Q: What is the target, and where does the binder sit on it?

A: The target is the FAD assembly factor SdhE from an unclassified gammaproteobacterium. The binder, a nanobody, is modelled against a patch of helices and adjoining loops.

Q: Here is the target sequence: MQESRLRWLCRRGMKELDVVMTRYLDSCYAEADEADKKGFIALLEMPDPDLYSLLLGRKTCSNQNAEKVVRSIRDMARNG

And here is the starting nanobody: EVQLQESGGGLVQAGGSLRLSCAASGSISSDYLRGWYRQAPGKQREVVAVILSSGRTKYVDSVKGRFTISRDNAKNTVYLQMNSLKPEDTAVYYCNVENLLNDSAYEWGKGTLVTVSS

How are its mutants judged?

A: Every structure is computed, and each verdict reflects a predicted score for the interface, not a measured affinity. Each mutant is built from the best design so far and compared with it. Numbering is sequential along each chain, with no antibody scheme.

Q: What does L100E/Y106A do in the binder's CDR3?

A: The mutant is far inferior by the score. L100 originally rests against the target's L6, L9 and I41, while Y106 only grazes target M1. The mutant has no reliable placement. A charge on that greasy patch is a plausible cause, though the two mutations are not tested separately.

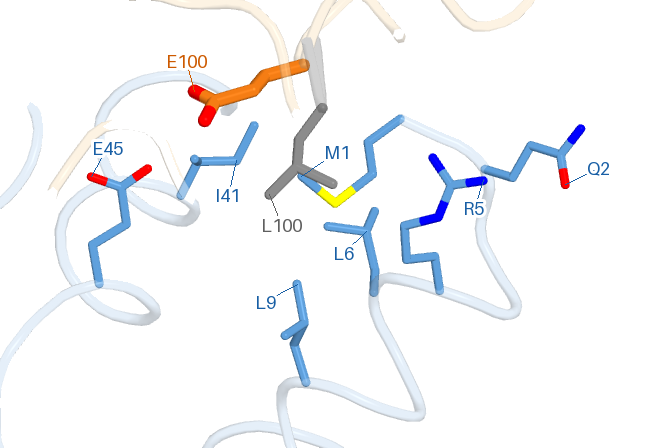
L100E is shown near target L6, L9 and I41, with the old side chain gray, the new one orange and target residues blue. These views use one predicted model apiece and draw its polar contacts as dashes; only those that persist from model to model count as bonds in the text.

Q: And D103L, in the same loop?

A: By the model, it is less likely to bind. D103 lies against target Q2, whereas leucine meets target L6 instead. That exchange does not clearly explain the decline.

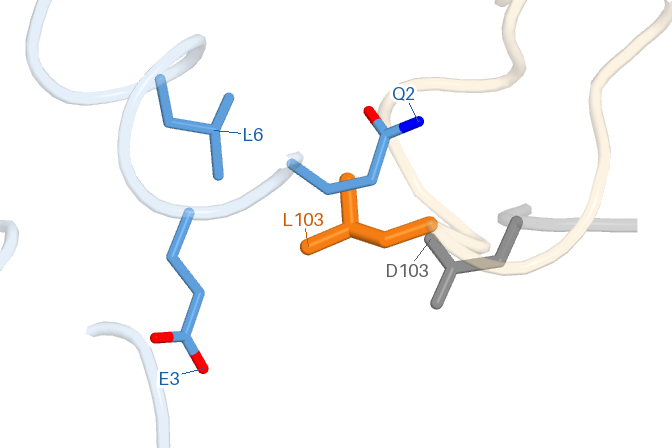
D103L is shown with target Q2, E3 and L6.

Q: How does S53P/K58R fare in CDR2?

A: It is inferior by the score. S53 hydrogen-bonds to target E45 through both backbone and side chain, and K58 bonds to the backbone of target W8 and R11. The mutant cannot be placed with confidence. Proline lacks serine's hydrogen-bond donors and arginine has a bulkier tip than lysine, so either could be responsible.

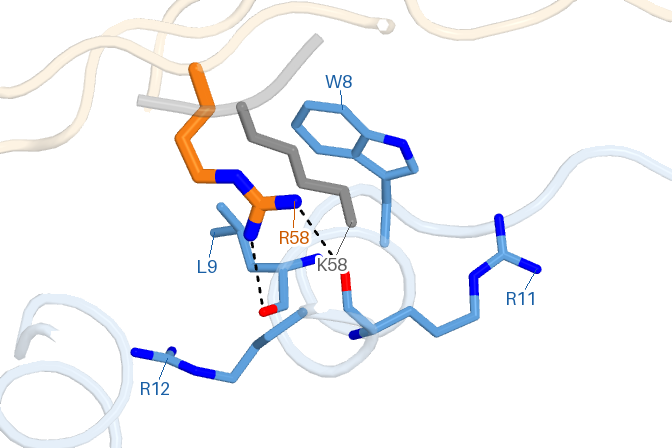
K58R appears beside target W8, L9, R11 and R12.

Q: What about Y59L?

A: The score is essentially unchanged. Tyrosine and leucine both merely brush target W8, suggesting that this CDR2 position contributes little. The starting nanobody remains the best design so far.

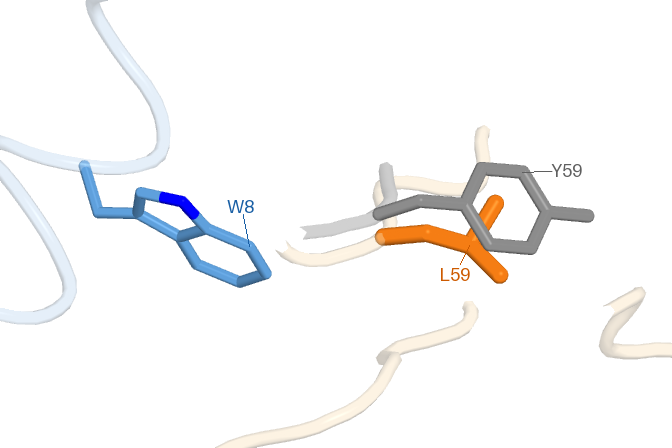
Y59L is drawn with target W8.

Q: What happens with R56D/L100K?

A: Binding is far less likely, by the model. R56 in CDR2 hydrogen-bonds to the backbone of target L9 and L44, and L100 covers the hydrophobic patch. No dependable pose emerges afterwards. Aspartate cannot donate those bonds, and lysine brings charge to a nonpolar surface, so both may hurt.

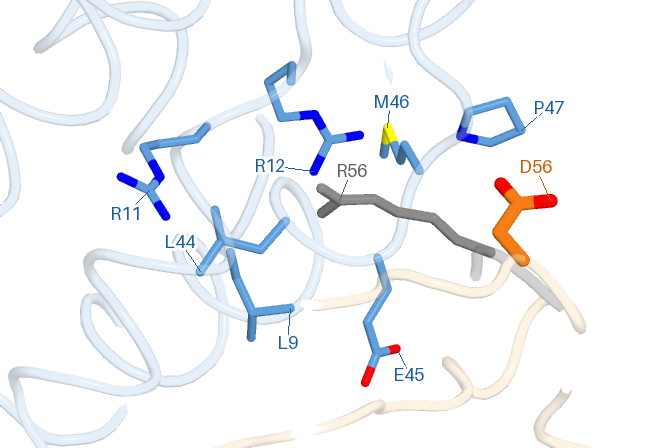
R56D is shown among target L9, R12, L44 and E45.

Q: And L52F/E98A?

A: This pair is inferior by the score. In CDR2, F52 keeps leucine's contact with target E45 and adds target L9 and L44. However, E98 in CDR3 gives up its salt bridge to target R5, and binder S53 loses a hydrogen bond to target E45. Those losses may outweigh the extra packing.

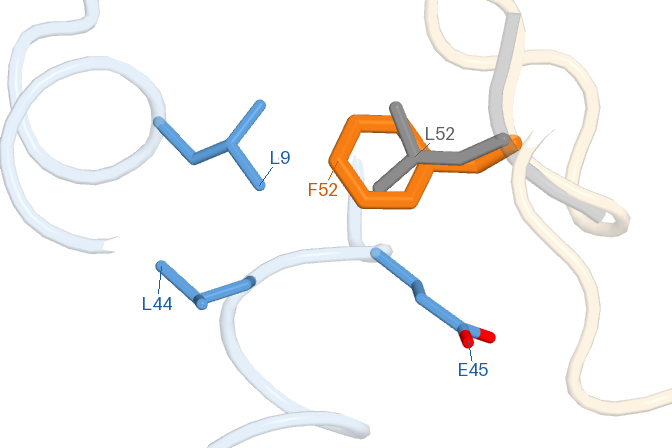
L52F appears with target L9, L44 and E45.

Q: How does L52H/K58V compare?

A: The model makes it much less likely to bind. L52 starts against target E45, and K58 against target W8 and L9, but the mutant's contacts are too uncertain to read. Valine cannot reproduce lysine's hydrogen bonds to the target backbone, although histidine may also contribute.

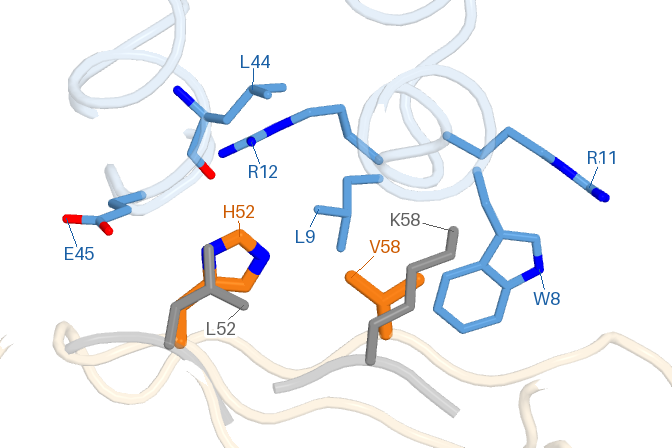
L52H and K58V are shown with target W8, L9, R11 and E45.

Q: What does L52R do alone?

A: By the score, it is far inferior. Leucine's contact with target E45 gives way to an unresolved pose. A nearby acid might seem to suit arginine, but this position probably needs compact, nonpolar packing.

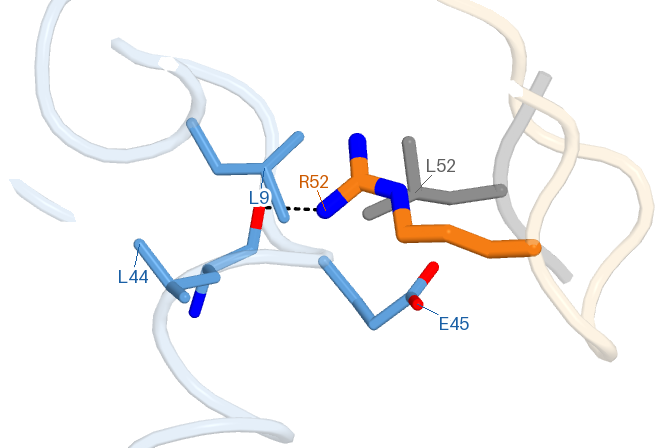
L52R is drawn beside target L9, L44 and E45.

Q: And V50M/L52H?

A: This mutant is far less likely to bind, by the model. V50 in CDR2 sits against target W8, and L52 against target E45; no trustworthy arrangement follows their replacement. Methionine may crowd the tryptophan, or histidine may be too polar. Both mutants containing L52H fare badly, but neither isolates it.

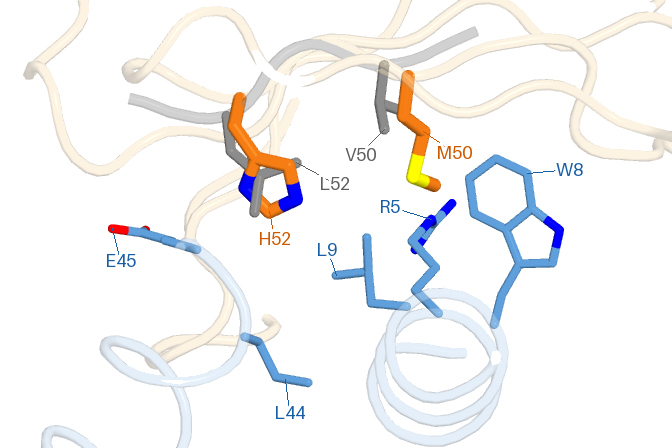
V50M and L52H appear with target W8, L9, L44 and E45.

Q: What comes of S53R/S54L?

A: It is superior by the score and becomes the best design so far. Both serines originally hydrogen-bond to target E45. Now R53 forms a salt bridge with that glutamate, and L54 lies against it and target M46, although binder K58 loses contact with target L9. Charge pairing and nonpolar packing plausibly more than repay the lost bonds, with the credit belonging to the pair.

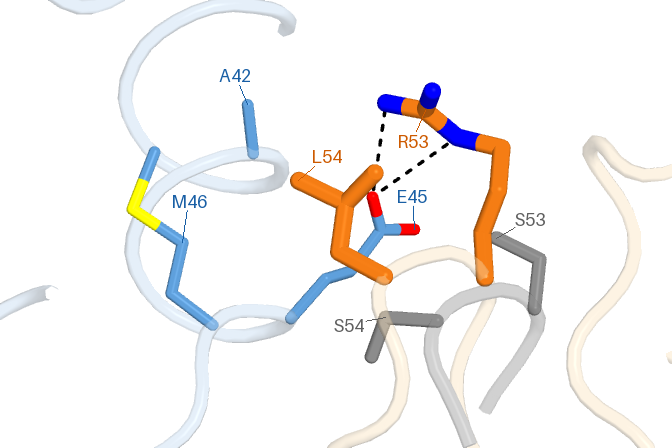
S53R and S54L are shown with target A42, E45 and M46.

Q: With that pair carried forward, what does N102H do?

A: The mutant is about as likely to bind, by the model, and is not kept. This CDR3 residue trades a faint contact with target Q2 for an equally faint one with target E34. Binder R56 also gains contact with target P47, without evident benefit.

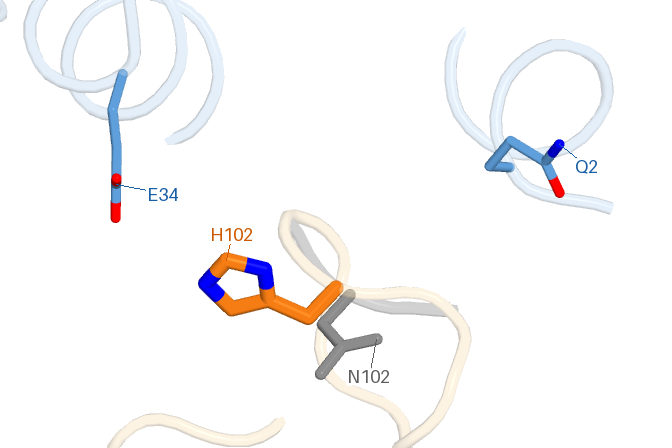
N102H is drawn with target Q2 and E34.

Q: And N102T/Y106D?

A: The score stays about level, so neither mutation is retained. N102 only skims target Q2, and T102 has no lasting contact. Position 106 has none as either tyrosine or aspartate, which suggests that both positions are peripheral.

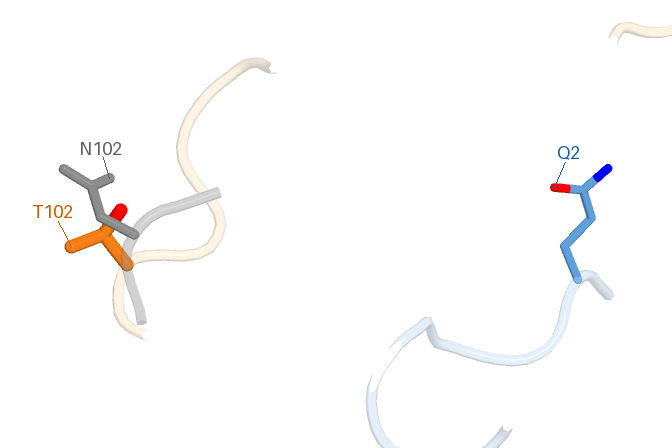
N102T appears beside target Q2.

Q: What about Y32S, in CDR1?

A: By the model, it is more likely to bind, and it joins S53R/S54L in the best design so far. Neither tyrosine nor serine touches the target consistently. In the binder's framework, V47 gains contact with target R5 while Y37 loses its hydrogen bond to it. The contacts do not explain the gain, which may be indirect.

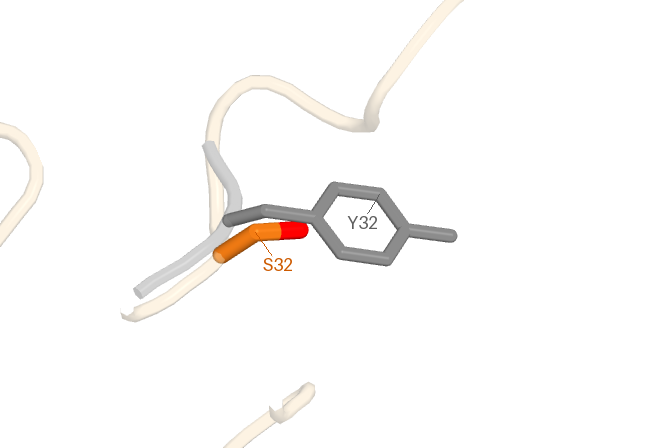
Y32S is shown with no target residue near enough to draw.

Q: From there, how does R53S/E98A fare?

A: It is far inferior by the score. S53 offers target E45 a hydrogen bond in place of a salt bridge, and A98 hardly reaches target R5, removing the salt bridge there too. Binder V47, L54 and R56 also lose some packing. Losing both charge pairs probably matters, though their shares are unknown.

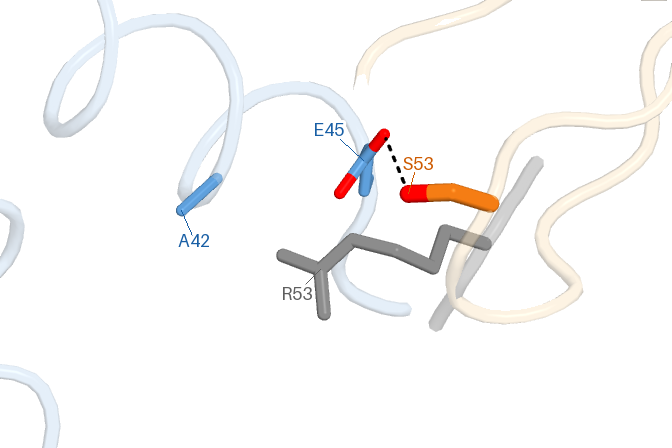
R53S is drawn with target A42 and E45.

Q: And R56Y/L100Q?

A: The model rates it much less likely to bind. Y56 still touches target L9 and E45 but lacks arginine's hydrogen bonds to the backbone of target L9, R11 and L44. Q100 keeps target I41 and meets M1, while losing R5, L6 and L9. Binder R53 also loses its salt bridge. New contacts elsewhere with target M1 and R5 apparently cannot compensate.

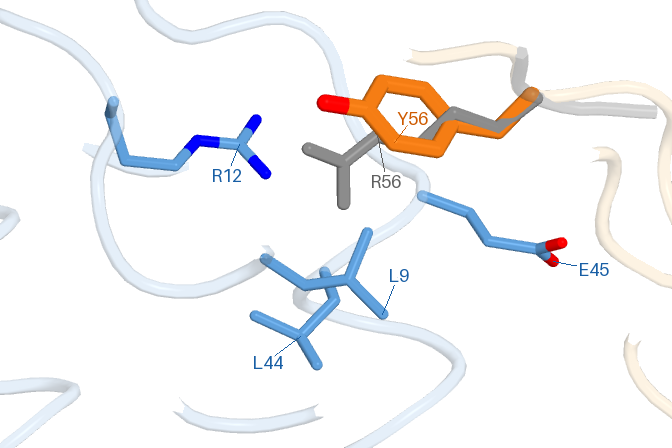
R56Y is shown near target L9, R12, L44 and E45, with the old binder laid onto the new pose.

Q: What does D31Y/L54S do?

A: The result is far inferior by the score. In CDR1, D31 barely reaches target E45, and Y31 makes no stable contact. S54 hydrogen-bonds to the backbone of target E45 but lacks leucine's contact with target M46. Binder R56 loses its packing against target L9 and its bond to target R11, while binder Y37 and L100 regain hydrogen bonds. L54 may help seat CDR2, but an effect of D31Y cannot be excluded.

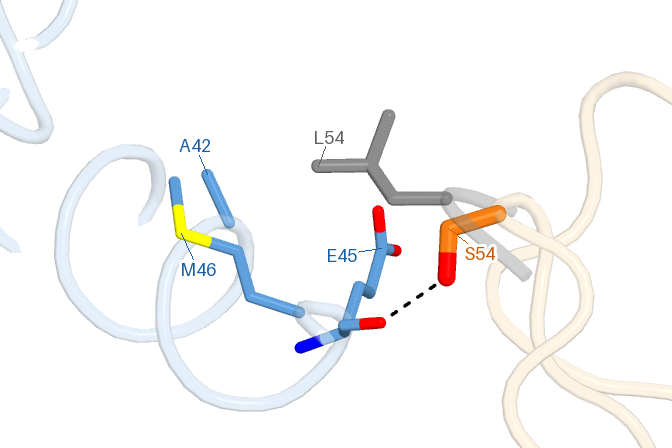
L54S appears with target A42, E45 and M46.

Q: Which design is best overall?

A: The one carrying Y32S/S53R/S54L. It is far superior to the start by the score, and its interface is predicted with moderate confidence. Its sequence is: EVQLQESGGGLVQAGGSLRLSCAASGSISSDSLRGWYRQAPGKQREVVAVILRLGRTKYVDSVKGRFTISRDNAKNTVYLQMNSLKPEDTAVYYCNVENLLNDSAYEWGKGTLVTVSS

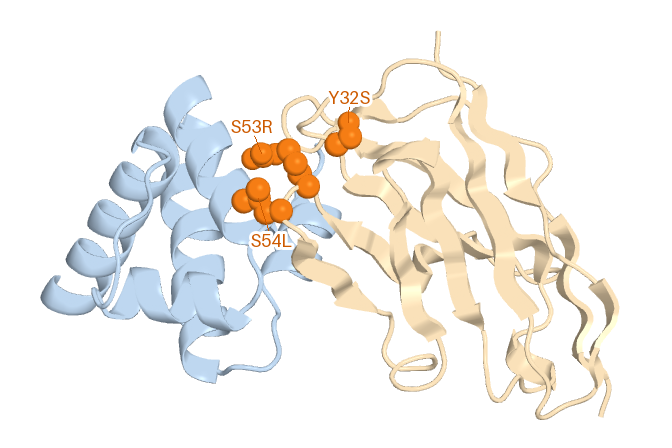
The final complex shows the target in pale blue and the binder in pale orange, with the Y32S/S53R/S54L side chains as orange spheres.

Q: So what does this target want from a binder?

A: The predictions favor nonpolar packing combined with well-placed polar groups. Binder L100 covers target L6, L9 and I41, with binder L101 also against I41. The binder's V47 and V50 meet target W8, and its L52 meets target L9 and E45. Long hydrogen-bond donors, binder R56 and K58, reach the target backbone. Binder R53 and E98 pair with the opposite charges of target E45 and R5, while binder L54 extends the packing to target M46. Serine is favored over tyrosine at binder position 32, for unclear reasons.

The clearest thing to avoid is arginine at binder position 52, and leucine at 103 is also disfavored. With less certainty, because those mutations come in pairs, the predictions argue against polar or charged residues at 100, histidine at 52, replacing R56 or K58, and removing the salt bridges.